Scientist: The target is methylated-DNA--protein-cysteine methyltransferase from a Planctomycetota bacterium: MHNRLAVAYLDSPLGELGLAAGEHGLIAVSLGKPMDNILPGLLNGRHDRGRGKSHPWEVLEQACGQIVEYLLSAREKFDVPLDLSIGTEFQRAVWRRLRRIKFGQTTTYRELADAAGKPGASRAVGNAVGANPLPIIIPCHRVLAAGDKLGGFSGGLGRKRKLLKIEGARWSK

The starting binder is this nanobody: QLQLVESGGGLVQAGGSMRLSCAASRNITLDPNGWHRQAPGKQRELVAKIRPEFKMYADSVKGRFTISRDNTKNTVYLQMNSLKVEDTAVYYCAARNKRENRTYWGQGTQVTVSS

Backbone model:
Amino acid sequence: MHNRLAVAYLDSPLGELGLAAGEHGLIAVSLGKPMDNILPGLLNGRHDRGRGKSHPWEVLEQACGQIVEYLLSAREKFDVPLDLSIGTEFQRAVWRRLRRIKFGQTTTYRELADAAGKPGASRAVGNAVGANPLPIIIPCHRVLAAGDKLGGFSGGLGRKRKLLKIEGARWSK
Amino acid sequence: QLQLVESGGGLVQAGGSMRLSCAASRNITLDPNGWHRQAPGKQRELVAKIRPEFKMYADSVKGRFTISRDNTKNTVYLQMNSLKVEDTAVYYCAARNKRENRTYWGQGTQVTVSS
Repeated sequence: MHNRLAVAYLDSPLGELGLAAGEHGLIAVSLGKPMDNILPGLLNGRHDRGRGKSHPWEVLEQACGQIVEYLLSAREKFDVPLDLSIGTEFQRAVWRRLRRIKFGQTTTYRELADAAGKPGASRAVGNAVGANPLPIIIPCHRVLAAGDKLGGFSGGLGRKRKLLKIEGARWSK
Repeated sequence: QLQLVESGGGLVQAGGSMRLSCAASRNITLDPNGWHRQAPGKQRELVAKIRPEFKMYADSVKGRFTISRDNTKNTVYLQMNSLKVEDTAVYYCAARNKRENRTYWGQGTQVTVSS
């Protein structure tokens, strides 16, 4: 069985990041958790989609370079290929909406739910935001709780504050 | 043209350490540099990569291997600690010249880890 996944670790200003990519793009970014804790759950139940057009190691190199440029305030947008096939249709809809939140801007869970066509579903949208497999690249850190409170973040609130500060974004204490 | 010469390979016992060096014939400090390896019957795989702004390591070597470079000597290093038998391979130095969109490779150095 050929290895279709590549896993690597990046030393970064946010600490060590784990990254995983396959032939269809970047699958996961881990902030402070080992990839072994995250990747198996993401890949459970997935069927083989055959060969893709991405070279997994090239995807990882591109992603690492873009993340570092972003953390050093030299990049605001990411164009590395992403593989979101591990998400449900609902999760992917939420993640696509997250990608539209511009650098330096924020939204709330309520506003995101409305924008995703799911008014009244802020809790379910919040769960999908928390399930984001690609933090930093898909900007879940730009979503704030009610009253612009910081809310949660899978990589820890310290990292959420750092990301928001890099972007010049504001939140309520 | 860019020439890369690896050195430092050889035989080492499992659990041991070894340092590989890759001397470049000209300044490579702005280019991505890296180490790859190829075990018998296997595809060549990335081991570590260094750029001015970051280092990247394959999962299989994380915590055991360290890539570095000395810009005054145009030399890239791979420090390999806690070696395992599965680290046995020919190790290749690589440097990418961005202007030429070309990757240069050394001839390789054999690392053999005995149990």

Where do they meet?

Colleague: The nanobody, mainly through CDR2, lies along the target strand around Tyr9 and against the helix carrying Trp57, Glu61, Cys64 and Val68. All structures and binding changes here are computed, not measured. Each round is compared with the parent sequence, the best design so far.

Scientist: What happens with leucine in place of Met56, which touches target Ala8, Trp57, Leu60, Glu61 and Cys64?

Colleague: It is predicted to be tolerated, and the parent sequence stays. Leucine keeps only Ala8 and Cys64, suggesting that methionine's full reach is dispensable.

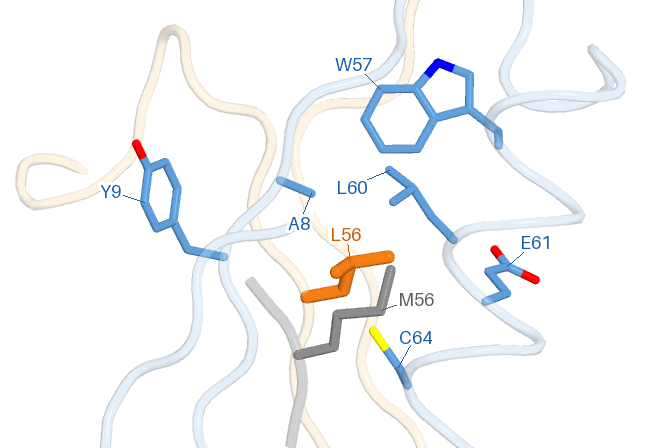
Leucine (orange) in place of Met56 (gray), with target residues including Ala8 and Cys64 in blue. Here and below, any dashes link polar atoms that lie close in one sampled model; the text goes by what most predictions agree on, which may be fewer bonds.

Scientist: And tyrosine in place of that same Met56?

Colleague: The modelled interaction gets much weaker. No reliable pose emerges, perhaps because the ring is too bulky to fit between strand and helix.

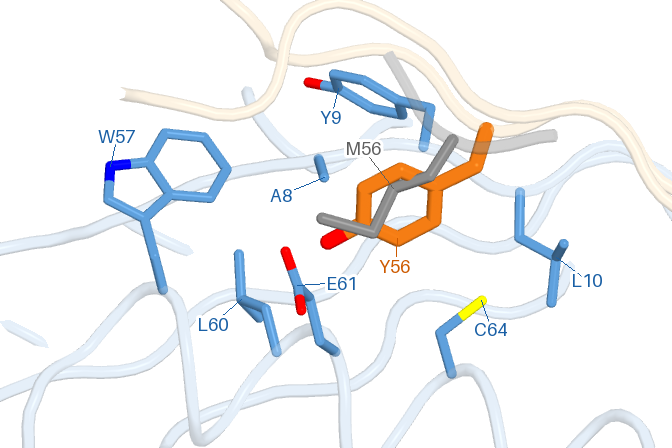
Tyrosine in place of Met56, near target Ala8, Leu60 and Cys64.

Scientist: What about asparagine in place of Pro32, a CDR1 residue grazing target Glu61?

Colleague: Predicted binding hardly changes. Asparagine hydrogen-bonds to Glu61, but that may only repay the cost of displacing water.

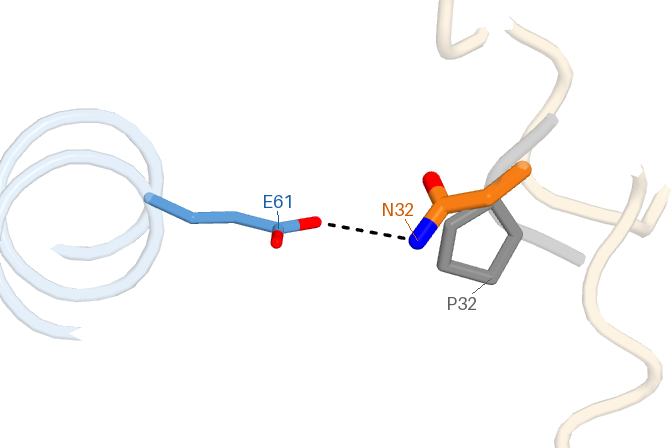
Asparagine in place of Pro32, beside target Glu61.

Scientist: Arg51 brushes target Glu61 and Gly65. Suppose we have tyrosine in place of Arg51 and aspartate in place of Met56?

Colleague: That is a far poorer predicted binder, with no dependable pose. Burying a charge at position 56 is a plausible cause, though this round cannot separate the substitutions.

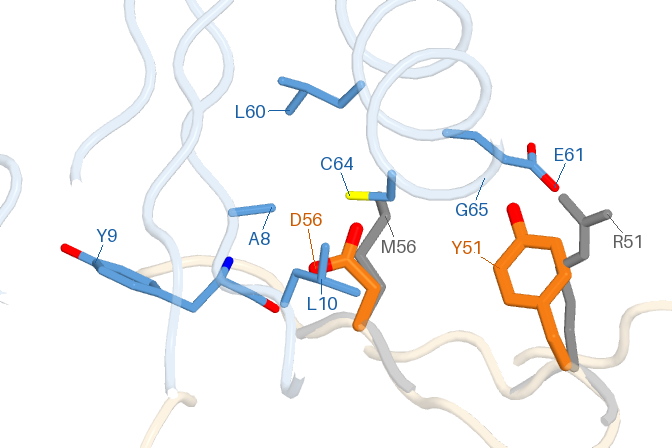
Tyrosine and aspartate in place of Arg51 and Met56, overlaid on the parent pose near target Ala8, Cys64 and Gly65.

Scientist: Phe54 contacts target Leu10, Cys64, Gly65 and Val68, while binder Arg96 has no steady partner. What about valine in place of Phe54 and tyrosine in place of Arg96?

Colleague: Together they are predicted to be harmless. Valine retains Leu10 and Val68, which may suffice in this pose. The tyrosine finds no lasting contact, and Met56 loses target Trp57 and Glu61.

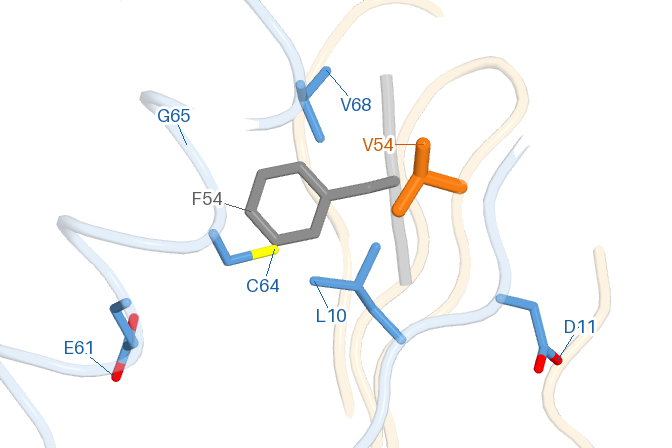
Valine in place of Phe54, near target Leu10 and Val68.

Scientist: Lys49 forms a salt bridge with target Glu61. How does arginine in place of Lys49 fare alongside tyrosine in place of Met56?

Colleague: The pair is predicted to be very damaging, and its placement is uncertain. That tyrosine does similar harm alone, so arginine cannot be judged.

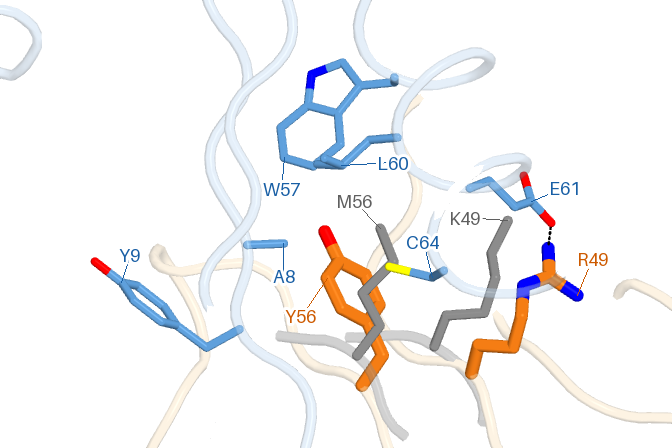
Arginine and tyrosine in place of Lys49 and Met56, near target Glu61 and Cys64.

Scientist: Take tryptophan in place of Glu53, which rests on target Val68, and valine in place of Tyr57, whose backbone bonds to target Tyr9.

Colleague: Modelled binding weakens sharply. Without a trustworthy pose, there are no contacts to explain why.

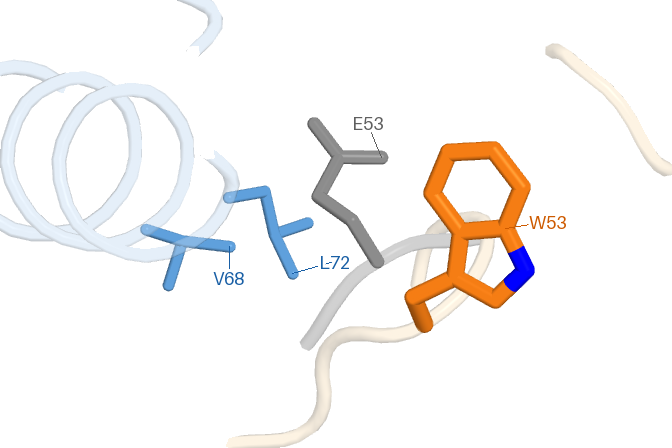
Tryptophan in place of Glu53, overlaid on the parent pose near target Val68 and Leu72.

Scientist: What about just serine in place of Tyr57?

Colleague: It is predicted to be tolerated, so the starting design remains the parent sequence. The hydrogen bond to target Tyr9 survives, presumably because backbone pairing needs no aromatic ring.

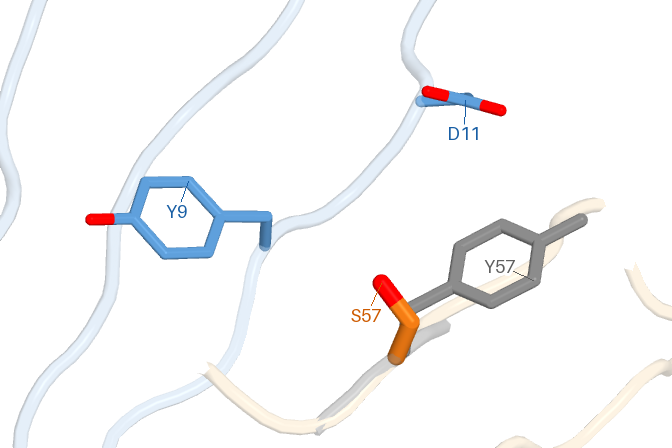
Serine in place of Tyr57, near target Tyr9 and Asp11.

Scientist: And phenylalanine in place of Glu53, by target Val68?

Colleague: The modelled interaction gets stronger, making this the parent sequence. The pose shifts, and Phe53 only skims target Asp11 and Pro13. Binder His36 gains a hydrogen bond to target Glu61, Glu45 meets target Trp57 as Met56 leaves it, and Phe54 trades target Cys64 and Gly65 for Ser12. The benefit probably comes from this repositioning.

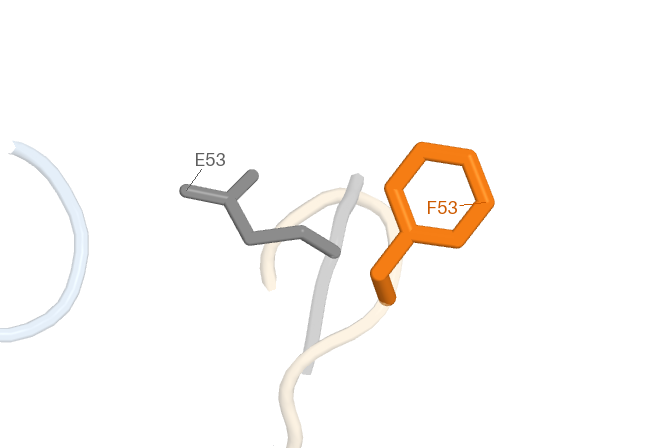
Phenylalanine in place of Glu53, with the old binder overlaid on the new pose.

Scientist: Met56 now touches target Ala8, Leu60 and Cys64. How does tyrosine in place of Met56 do here?

Colleague: It is again predicted to be very harmful. No convincing pose forms, so the space apparently remains too tight.

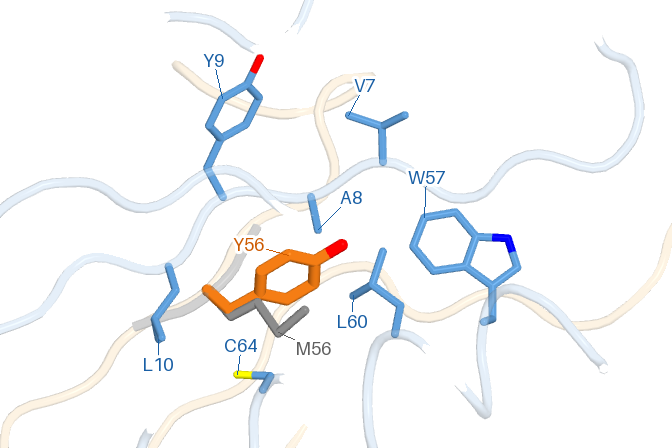
Tyrosine in place of Met56, overlaid on the parent pose near target Ala8, Leu60 and Cys64.

Scientist: What about tyrosine in place of Arg51, which now grazes target Gly65 and Val68?

Colleague: That is predicted to be advantageous and is carried forward. The ring lies against target Cys64, Gly65 and Val68, and binder Leu46 gains target Glu61. Glycine's lack of a side chain may leave a flat patch that suits a ring.

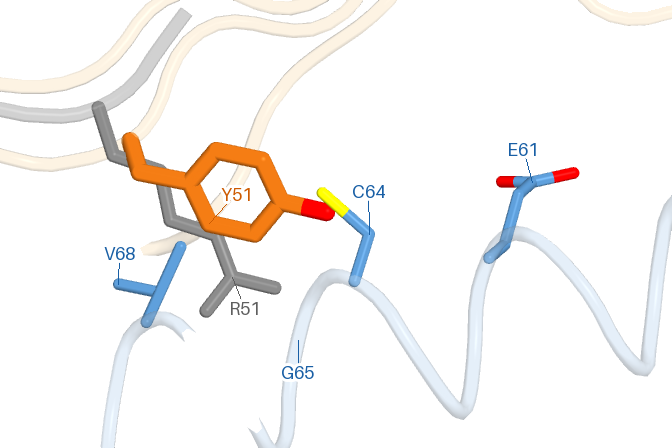
Tyrosine in place of Arg51, near target Cys64, Gly65 and Val68.

Scientist: Phe54 now sits among target Leu10, Ser12, Pro13, Val68, Leu71 and Leu72. What about tryptophan in place of Phe54, with aspartate in place of Tyr51?

Colleague: The modelled interaction gets far weaker. Aspartate makes no steady contact, while tryptophan settles on target Leu10, Cys64, Gly65 and Val68. Either change could outweigh the packing gained by binder Lys49, Phe53 and Met56.

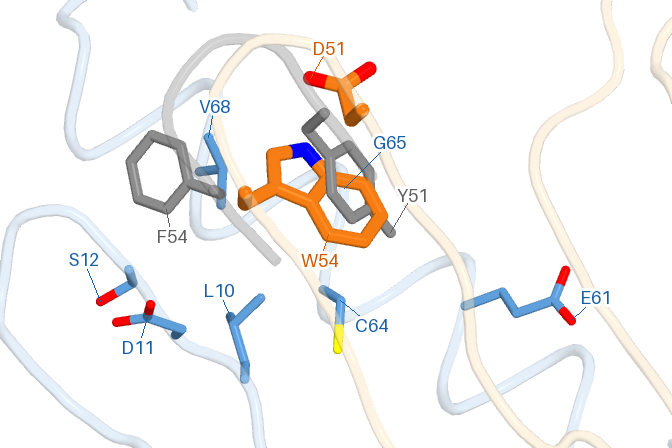
Aspartate and tryptophan in place of Tyr51 and Phe54, near target Leu10, Cys64 and Val68.

Scientist: And isoleucine in place of Phe54, with glycine in place of Pro52, which just reaches target Leu72?

Colleague: This is a much poorer predicted binder. Glycine has no stable partner, and isoleucine misses target Ser12, Leu71 and Leu72, although Met56 gains target Leu10. A looser loop or an underfilled pocket could be responsible.

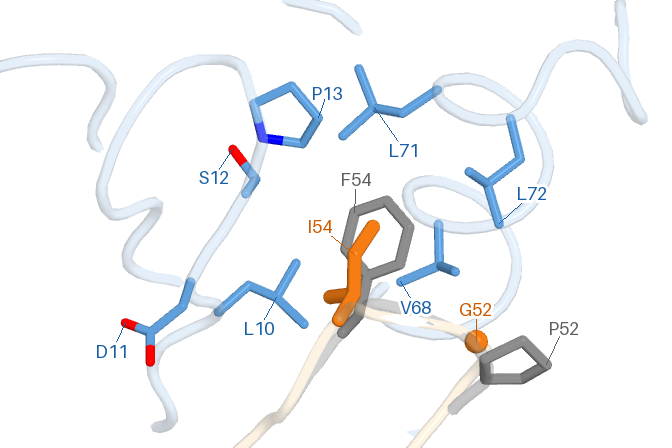
Glycine and isoleucine in place of Pro52 and Phe54, near target Leu10, Pro13 and Leu72.

Scientist: Suppose isoleucine in place of Phe54 comes with tyrosine in place of Lys98, a CDR3 residue salt-bridged to target Glu69?

Colleague: The combination is predicted to be highly damaging. The salt bridge disappears, and isoleucine again falls short of target Leu71 and Leu72. Leu46 and Tyr51 also lose some contact with the target helix, so several losses may contribute.

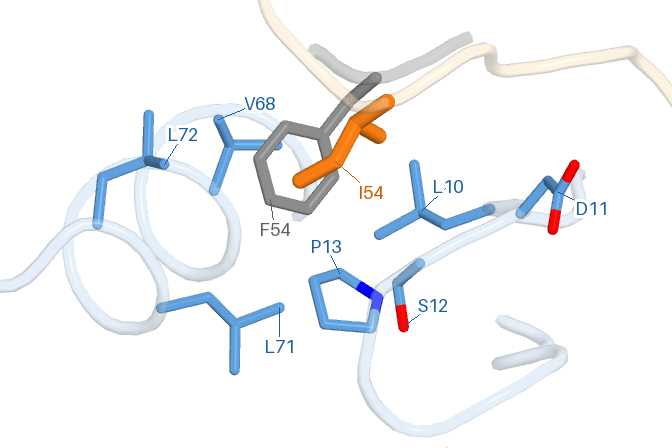
Isoleucine in place of Phe54, near target Val68, Leu71 and Leu72.

Scientist: What about tyrosine in place of Lys98 with tryptophan in place of Met56, between the target's strand and helix?

Colleague: Predicted binding falls steeply, leaving no credible pose. Crowding would match the tyrosine results at position 56, but removing the lysine's charge may matter too.

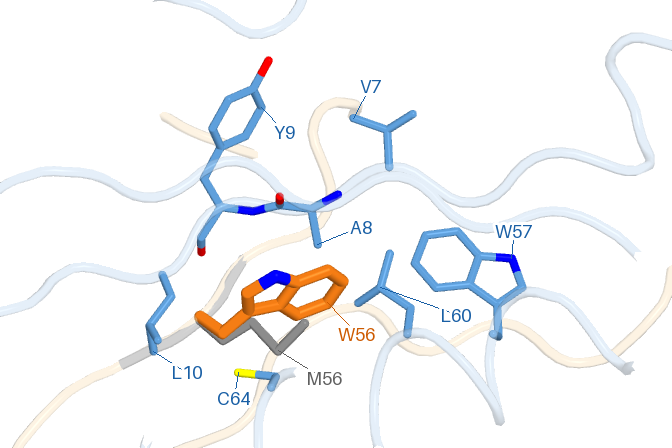
Tryptophan in place of Met56, overlaid on the parent pose near target Ala8, Leu60 and Cys64.

Scientist: Binder Lys55 and Tyr57 pair their backbones with target Asp11 and Tyr9. What follows from tyrosine in place of Lys55 and glutamine in place of Tyr57?

Colleague: They are predicted to be very harmful. The pose changes, with the two now pairing with target Tyr9 and Val7. This two-residue slip suggests that side chains influence how the backbones align.

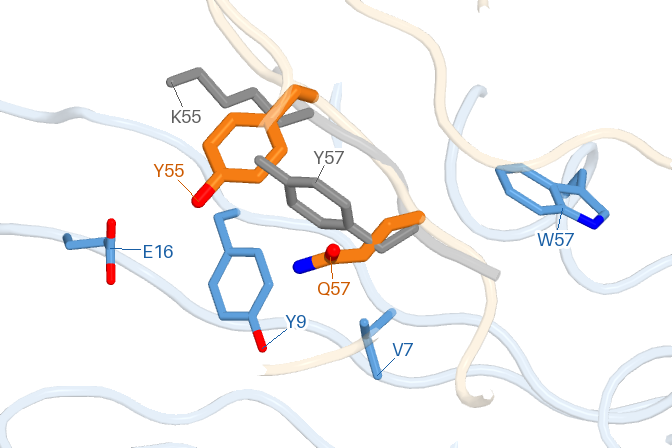
Tyrosine and glutamine in place of Lys55 and Tyr57, near target Val7 and Tyr9, with the old binder overlaid on the new pose.

Scientist: How about isoleucine in place of Met56, against target Ala8, Leu60 and Cys64?

Colleague: The modelled interaction holds steady, and the parent sequence stays. Isoleucine exchanges target Leu60 for Leu10, while Tyr51 loses target Cys64. A similarly sized hydrophobic side chain seems adequate.

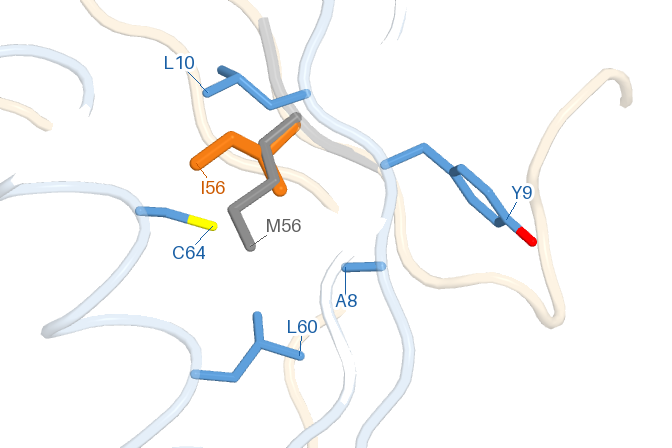
Isoleucine in place of Met56, near target Ala8, Leu10 and Cys64.

Scientist: And leucine in place of Met56, with glutamine in place of Tyr51, which covers target Cys64, Gly65 and Val68?

Colleague: That is a better predicted binder, and both substitutions are kept. Leucine contacts target Ala8, Tyr9, Leu10 and Cys64, while glutamine merely brushes Val68. Closer packing along the strand may help, but leucine alone is neutral in the starting design, so neither substitution can take sole credit.

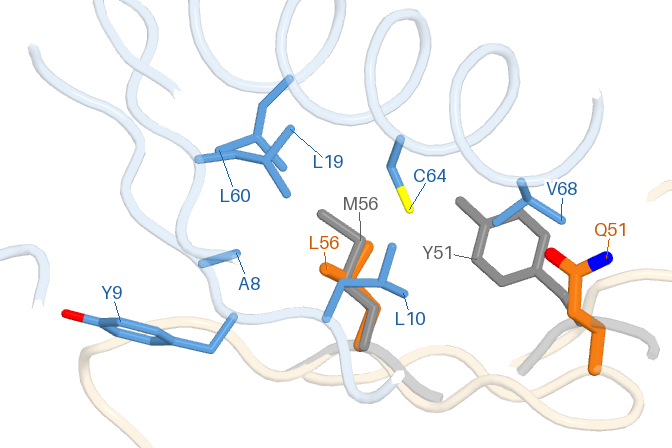
Glutamine and leucine in place of Tyr51 and Met56, near target Ala8, Leu10, Cys64 and Val68.

Scientist: Which design ranks highest overall?

Colleague: The one with Gln51, Phe53 and Leu56, a far better predicted binder than the start, with a confidently modelled interface: QLQLVESGGGLVQAGGSMRLSCAASRNITLDPNGWHRQAPGKQRELVAKIQPFFKLYADSVKGRFTISRDNTKNTVYLQMNSLKVEDTAVYYCAARNKRENRTYWGQGTQVTVSS

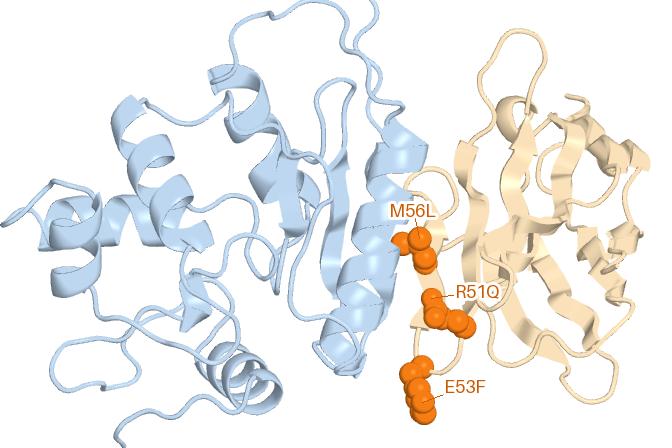
The final complex, with the target pale blue, the binder pale orange and side chains differing from the start as orange spheres.

Scientist: So what does this target want from a binder?

Colleague: The predictions favor backbone pairing of binder positions 55, 57 and 59 with target Asp11, Tyr9 and Val7. Beside it, they favor a medium aliphatic side chain at 56 and, in the shifted pose that comes with Phe53, phenylalanine at 54 reaching target Leu71 and Leu72. Position 51 suits tyrosine, or glutamine alongside Leu56. Binder Lys49 and Lys62 supply salt bridges to target Glu61 and Glu16.

They argue against aromatic bulk at 56. On the less certain evidence of paired substitutions, they also disfavor a negative charge there, replacing Phe54 in the shifted pose, and changes that slide the strand pairing.